User: The target is the HptB-dependent secretion and biofilm anti anti-sigma factor from Marinagarivorans: MIVEERENGKFILVLDDVFDFKRVEEFRACYEGISLEKSKEVSIDFTHTRYMDSSALGMLLNVKNYFKSSSATIKIVSVNEQIRKILTISRFDQRFVIE

The starting binder is a nanobody: DVQLVESGGGLVQAGGSLRVSCAASGRTFSRYAFGWFRQAPGKEREFVAAINRSGGSTYYADSVKGRFTISRDSAKNTVYLQMNSLKPEDTAVYYCAAVRSLIITGSGYEKLFKYWGQGTQVTVSS

Folding the sequences together gives this model.
């Protein structure tokens, strides 16, 4: 996984091809490395992600909770059709900006 | 853009050591995270090691952990892979890769890396 820093407090966390329970520590290391004070937007980028499991939903909630005290908007971006359906069924469109 | 050129490959006896280098030119070196990947004949390219842009965090494939060390030298715009206790199964073409990133973690999924060198051959004889 990588974190790209953009201008204006925007950060992009780019996921690998699989987003599952084995990635919990990698995902946490990525988003905990983002400055709470500098961040205005954090996008979780699913461009390369073909698969996620049920623990991935909890991992997404954990990143949102980590930024709860900041003003940062947490986005989910570039999901494929199947992952979008999973997120919608799980009511994540009510908790995250999904683009 | 960044251009990457690997060097320092060669033939080495099993149990020996070798250091390969990746010279980076072009845009600012300090904006990039780097990785080493390798490809043995008839196999898929696999992750070896990665280093973040500050040099404070490193990641290794399980097969090389404890034997290989990735490092970077911003004064020389160079990334190194120190390979110790070499085995015949370490025989491969070694590729340097780069991505403009604040943080890199884990398996080093190769599609995350945008810039690639042409590779340097490492051959470990028994």
């Amino acid at each position: 996984m990588i974190v790209e820093e953009r201008e204006n407090g925007k950060f992009i966390l780019v996921l690998d091809d699989v987003f599952d329970f084995k990635r919990v520590e990698e995902f946490r290391a990525c988003y905990e490395g983002i400055s709470l004070e500098k961040s205005k937007e954090v996008s979780i980028d699913f461009t390369h992600t073909r698969y996620m499991d049920s623990s991935a939903l909890g991992m997404l909630l954990n990143v949102k909770n980590y930024f709860k005290s900041s003003s940062a908007t947490i986005k989910i971006v570039s999901v494929n059709e199947q992952i979008r359906k999973i997120l919608t069924i799980s009511r994540f469109d009510q908790r995250f900006v999904i683009e | 853009d960044v251009q990457l050129v690997e060097s320092g490959g060669g033939l080495v006896q099993a149990g020996g050591s070798l250091r390969v280098s990746c010279a980076a030119s072009g845009r600012t070196f300090s904006r990039y995270a780097f990785g080493w990947f390798r490809q043995a004949p008839g196999k898929e390219r696999e992750f070896v090691a990665a280093i973040n842009r500050s040099g404070g965090s490193t990641y290794y494939a399980d097969s090389v952990k404890g034997r290989f060390t990735i490092s970077r030298d911003s004064a020389k715009n160079t990334v190194y892979l120190q390979m110790n206790s070499l085995k015949p199964e370490d025989t491969a073409v070694y590729y340097c890769a780069a991505v403009r990133s604040l943080i890199i973690t884990g398996s080093g999924y190769e599609k995350l890396f945008k810039y690639w060198g042409q590779g340097t051959q490492v051959t470990v004889s028994s």

Where do they meet?

Advisor: All structures and outcomes here are computed, not measured. Numbering is sequential along each chain, with no antibody scheme. The binder's CDR3 loop pairs with the target's first strand through backbone hydrogen bonds to Met1 and Val3. It also reaches the target's helix around Cys30 and loops at Asp16, Asp17 and His48.

User: Binder Leu102 touches target Val3 and Phe11, and Tyr109 touches target Asp16, Asp17 and His48. How do histidine in place of Leu102 and aspartate in place of Tyr109 alter the interaction?

Advisor: The predicted interaction is diminished, so the starting design remains the reference, the best so far. No reliable pose emerges. Polarity at a hydrophobic contact or an acid beside acids could be responsible.

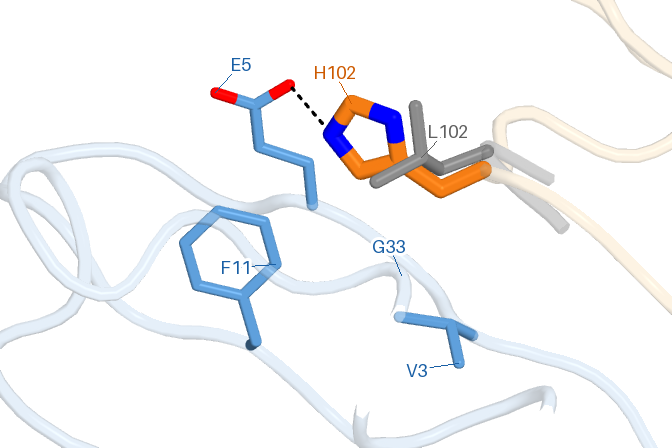
Histidine in place of Leu102 near target Val3 and Phe11, with the old side chain gray, the new orange and target residues blue. In every panel, a dashed line is a polar contact in that particular model; only those that persist from model to model count as bonds in the text.

User: Binder Ser101 and Ile103 hydrogen-bond to target Val3, and Ile103 also lies against target Cys30 and Gly33. Can asparagine in place of Ser101 with arginine in place of Ile103 out-bind the reference?

Advisor: No, it is predicted to fall far short, with no dependable pose. Arginine plausibly suits that nonpolar patch poorly, though asparagine may contribute.

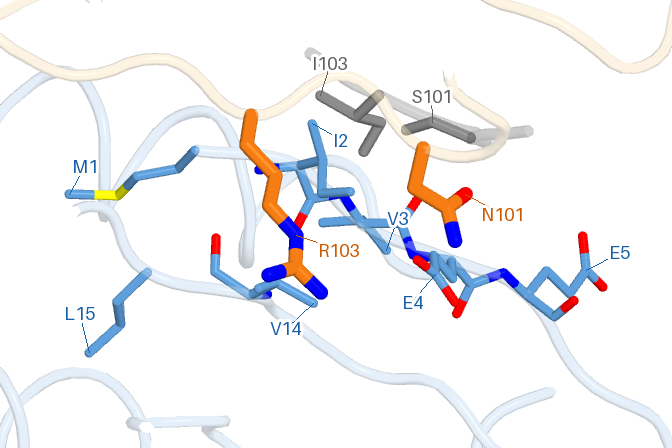
Arginine in place of Ile103 and asparagine in place of Ser101, overlaid on the earlier pose near target Ile2 and Val3.

User: Binder Thr105 touches target Glu26 and Cys30, while Ser107 hydrogen-bonds to target Asp16, Arg23 and Glu26. Do tryptophan in place of Thr105 and arginine in place of Ser107 improve affinity?

Advisor: No, predicted affinity drops sharply. Placement is uncertain, but two much larger side chains may crowd the site.

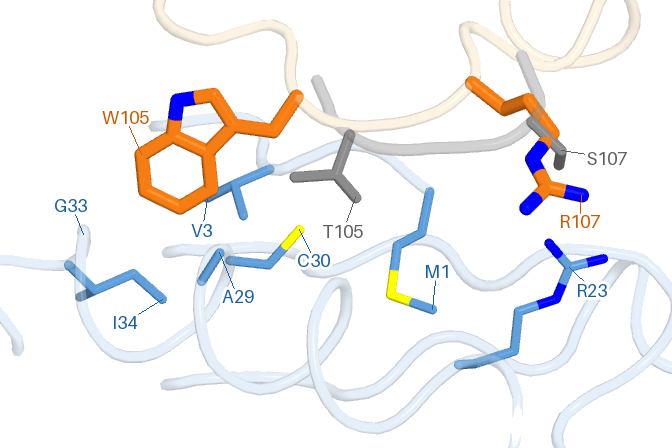
Tryptophan in place of Thr105 and arginine in place of Ser107, near target Arg23 and Cys30.

User: Binder Arg31, in CDR1, has no stable contact, while Ser101 bonds to target Val3. Verdict on lysine in place of Arg31 and alanine in place of Ser101?

Advisor: Strongly beneficial in the prediction, and both swaps enter the reference. Ala101 rests against target Ile2, and binder Arg100 no longer sits near the like-charged target Arg6. Nonpolar packing and less repulsion may help, but neither swap is isolated.

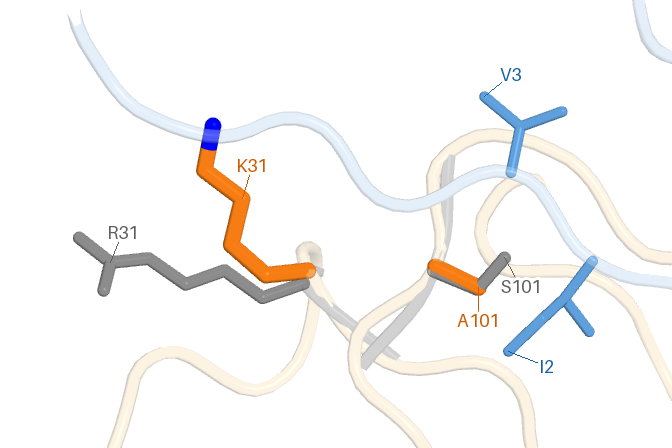
Alanine in place of Ser101 and lysine in place of Arg31, shown with target Ile2 and Val3.

User: Binder Ser107 now grazes target Met1, and Tyr109 still meets target Asp16, Asp17 and His48. With threonine in place of Ser107 and glutamate in place of Tyr109, is binding tightened or loosened?

Advisor: Loosened, by the look of the prediction. Thr107 makes no lasting contact, and Glu109 retains only target Asp16, which probably repels it. New links from binder Arg53 to target Glu5 and binder Thr105 to target Glu26 do not compensate.

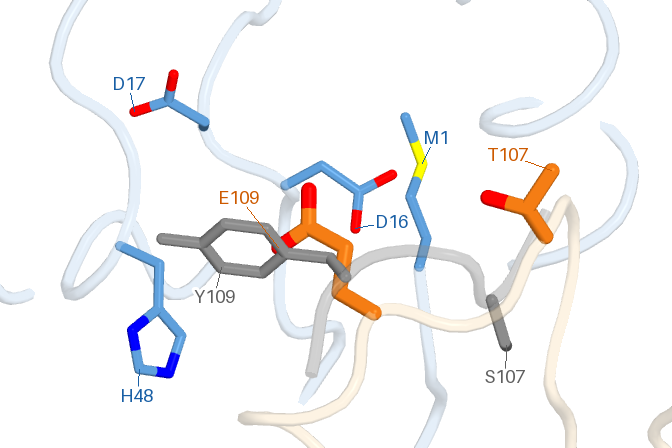
Glutamate in place of Tyr109 and threonine in place of Ser107, near target Met1 and Asp16.

User: Binder Ala101 touches target Ile2, and Thr105 touches target Glu26 and Cys30. Is arginine in place of Ala101 with valine in place of Thr105 an improvement?

Advisor: No, it is a large predicted step backward, without a trustworthy pose. Arginine may be too bulky beside the strand, and valine's share is unknown.

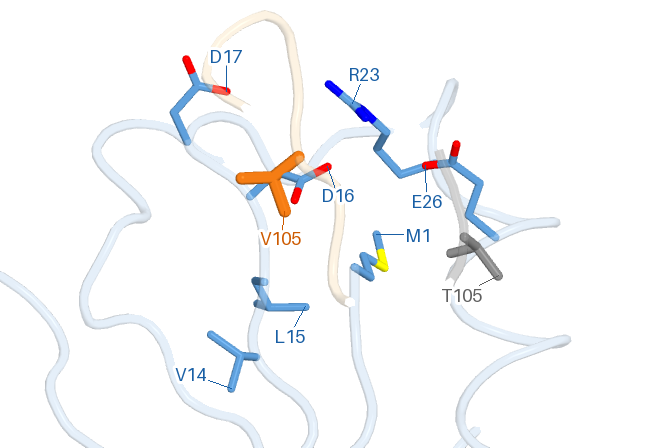
Valine in place of Thr105, overlaid on the earlier pose near target Met1 and Glu26.

User: Binder Gly106 brushes target Glu26, and Tyr109 covers the target's loop patch. How do arginine in place of Gly106 and lysine in place of Tyr109 alter the interaction?

Advisor: The modelled interaction is greatly diminished. Arg106 still only brushes Glu26, Lys109 keeps just target Asp16, and binder Thr105 leaves target Cys30. Polar links form elsewhere, but the lost packing seems to matter more.

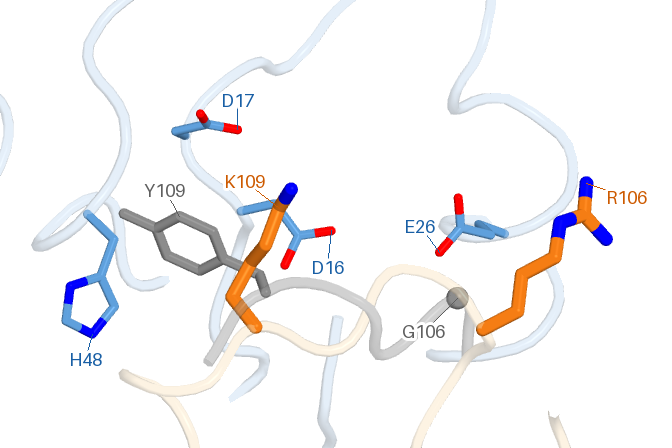
Lysine in place of Tyr109 and arginine in place of Gly106, near target Asp16 and Glu26.

User: Binder Arg100 skims target Glu4, and Ala101 meets target Ile2. Can lysine in place of Arg100 with histidine in place of Ala101 out-bind the reference?

Advisor: No, predicted binding falls far short, and the pose is unresolved. Since lysine preserves the charge, histidine's bulk is the likelier cause.

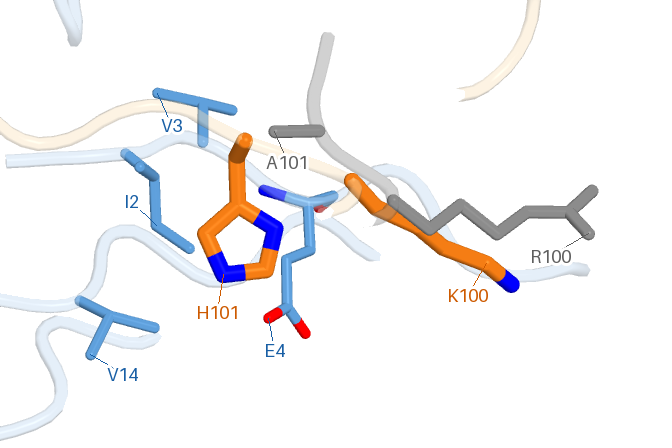
Histidine in place of Ala101 and lysine in place of Arg100, overlaid on the earlier pose near target Ile2 and Glu4.

User: Binder Thr105 leans on the target's helix, and Tyr109 on its loops. Do methionine in place of Thr105 and phenylalanine in place of Tyr109 improve affinity?

Advisor: Yes, predicted affinity improves, and both carry forward. Met105 keeps the backbone bond to target Met1 and adds target Ala29 to Glu26 and Cys30. Phe109 keeps tyrosine's contacts, suggesting that the hydroxyl is dispensable. Methionine's reach may help, though either swap could supply the gain.

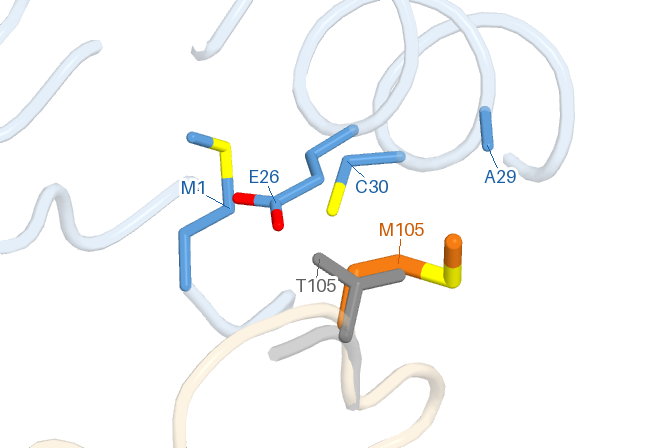
Methionine in place of Thr105, near target Glu26, Ala29 and Cys30.

User: Binder Ser54, in CDR2, has no regular contact, while Leu112 touches target Met1, Ile2 and Val14. Verdict on asparagine in place of Ser54 and threonine in place of Leu112?

Advisor: Strongly detrimental, as computed. Asn54 gains no contact and Thr112 keeps only target Ile2. These contacts do not establish which swap is responsible.

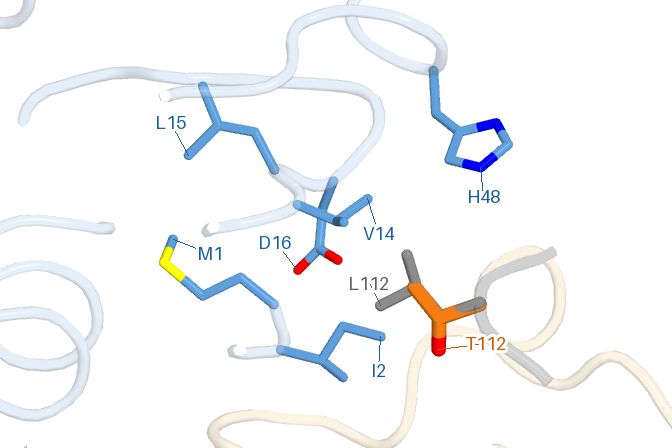
Threonine in place of Leu112, near target Met1, Ile2 and Val14.

User: Binder Ile103 and Met105 both touch the target's helix at Cys30. With methionine in place of Ile103 and phenylalanine in place of Met105, is binding tightened or loosened?

Advisor: Much loosened, going by the prediction. Met103 keeps isoleucine's partners, while Phe105 loses target Ala29. Both remain hydrophobic, so shape probably matters here too.

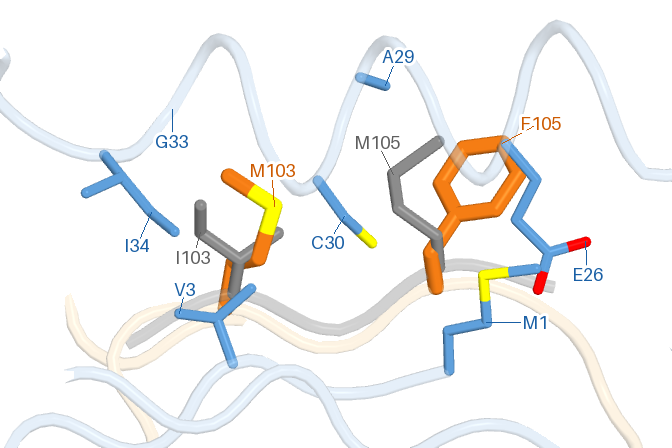
Methionine in place of Ile103 and phenylalanine in place of Met105, near target Ala29 and Cys30.

User: Binder Leu102 sits against target Val3 and Phe11, and Lys111 grazes target His48. Is glutamine in place of Leu102 with serine in place of Lys111 an improvement?

Advisor: No, predicted binding takes a large step backward. No clear pose emerges, but glutamine may be too polar for leucine's neighbors.

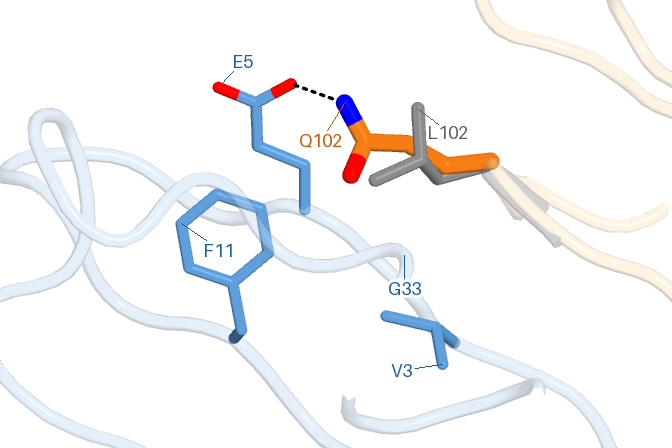
Glutamine in place of Leu102, near target Val3 and Phe11.

User: Binder Ile103 contacts target Val3, Cys30 and Gly33, and Met105 spans target Glu26, Ala29 and Cys30. How do tyrosine in place of Ile103 and arginine in place of Met105 alter the interaction?

Advisor: The predicted interaction is greatly diminished, and placement is unreliable. Added bulk and charge may both suit this largely nonpolar surface poorly.

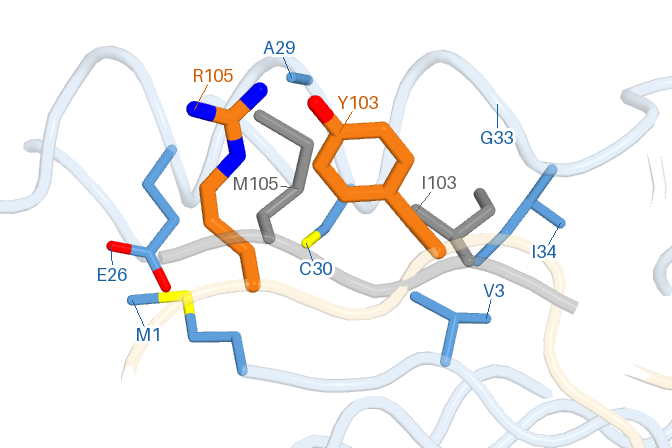
Tyrosine in place of Ile103 and arginine in place of Met105, near target Val3 and Cys30.

User: Binder Leu102 and Leu112 touch the target's first strand, at Val3 and at Met1 and Ile2 respectively. Can isoleucine in place of Leu102 with aspartate in place of Leu112 out-bind the reference?

Advisor: No, it is expected to fall far short, with no settled pose. Altered branching at 102 or a charge among hydrophobic neighbors at 112 could explain it.

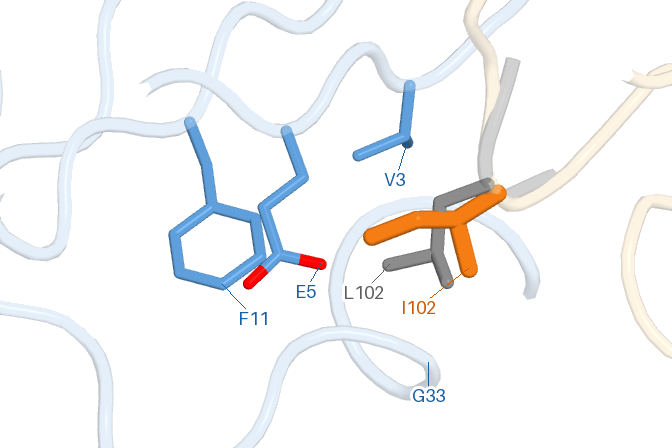
Isoleucine in place of Leu102, near target Val3 and Phe11.

User: Binder Leu112 touches target Met1, Ile2 and Val14, while Phe113 has no consistent contact. Do threonine in place of Leu112 and tyrosine in place of Phe113 improve affinity?

Advisor: Yes, predicted affinity improves greatly, making this the reference. Thr112 touches only target Ile2, which binder Val99 now also meets, and Tyr113 gains no contact. The same threonine fares badly alongside Asn54, so the accompanying swap matters, though the contacts do not explain why.

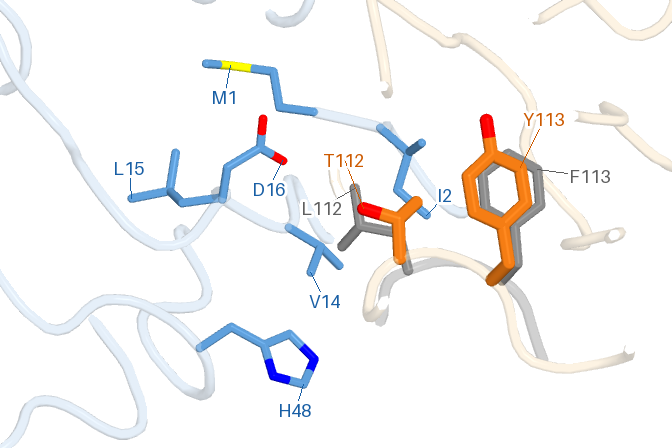
Threonine in place of Leu112 and tyrosine in place of Phe113, shown with target Ile2 and Val14.

User: Binder Arg100 skims target Glu4, and Phe109 covers target Asp16, Asp17 and His48. Verdict on alanine in place of Arg100 and glycine in place of Phe109?

Advisor: Detrimental, as modelled. Ala100 still skims Glu4, and Gly109 only grazes target Met1 and Asp16. Losing the ring probably outweighs a new backbone bond from binder Gly108 to target Met1.

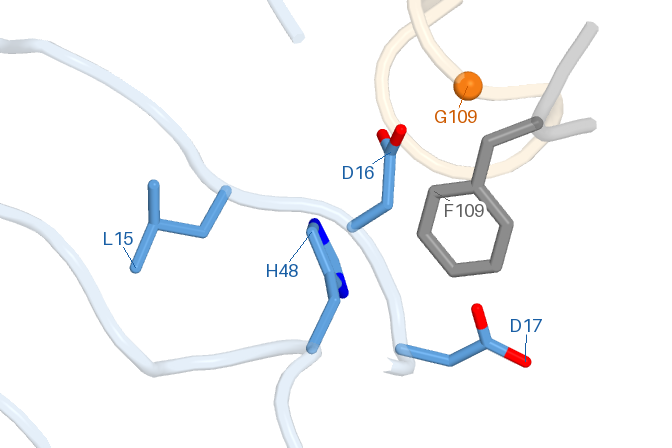
Glycine in place of Phe109, near target Asp16, Asp17 and His48.

User: Binder Ile103 bridges the target's strand and helix, and Phe109 rests on its loops. With leucine in place of Ile103 and lysine in place of Phe109, is binding tightened or loosened?

Advisor: Greatly loosened in the prediction, with no convincing pose. Ring loss may again be costly, so leucine cannot be judged alone.

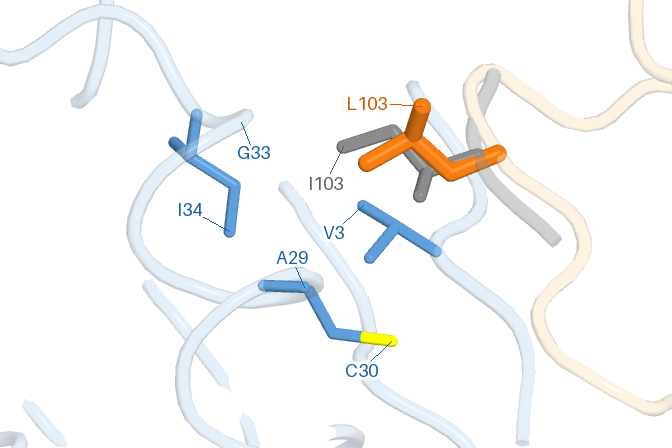
Leucine in place of Ile103, near target Val3, Cys30 and Gly33.

User: Binder Ile103 holds the same patch, and Lys111 now lies against target His48. Is arginine in place of both Ile103 and Lys111 an improvement?

Advisor: No, it is a large predicted step backward, and the pose is uncertain. Both designs with Arg103 fare badly, suggesting that this patch disfavors a long, charged side chain.

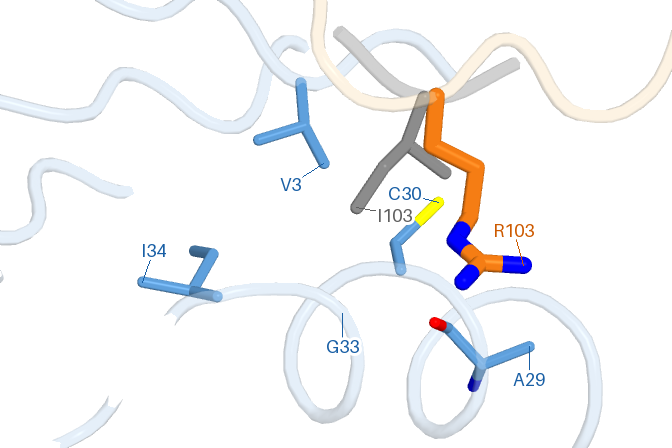
Arginine in place of Ile103, near target Val3, Cys30 and Gly33.

User: Which design is best overall?

Advisor: The one carrying Lys31, Ala101, Met105, Phe109, Thr112 and Tyr113. Its interface is confidently modelled, and it is predicted to bind far better than the start: DVQLVESGGGLVQAGGSLRVSCAASGRTFSKYAFGWFRQAPGKEREFVAAINRSGGSTYYADSVKGRFTISRDSAKNTVYLQMNSLKPEDTAVYYCAAVRALIIMGSGFEKTYKYWGQGTQVTVSS

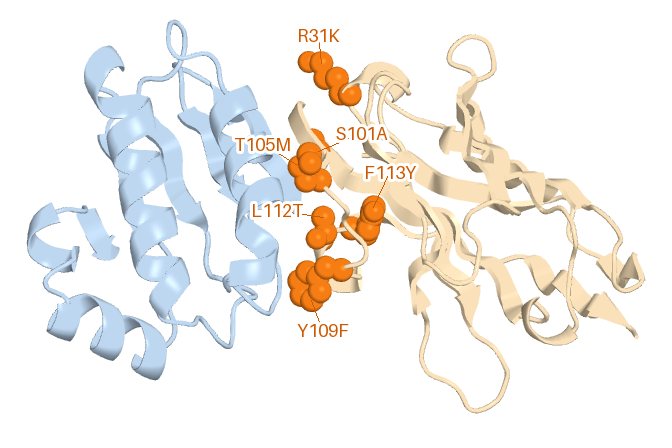
The final complex, with the target pale blue, the binder pale orange and side chains changed from the start as orange spheres.

User: What does this target want from a binder?

Advisor: The predictions favor a CDR3 whose backbone at 102, 103 and 105 pairs with target Val3 and Met1, supported by well-fitted nonpolar side chains. That means small alanine at 101 beside target Ile2, leucine at 102 against target Phe11, isoleucine at 103 between strand and helix, and flexible methionine at 105 reaching target Ala29. An aromatic ring at 109 covers target Asp16, Asp17 and His48. Binder Val99, Ile104 and Thr112 gather around target Ile2, with that threonine favored only alongside Tyr113.

The predictions disfavor designs with bulk at 101, polar residues at 102, charges or rings at 103 and 105, or no ring at 109, even when lysine offers a charge opposite to the nearby aspartates. Because the swaps come in pairs, each single-position preference remains an inference.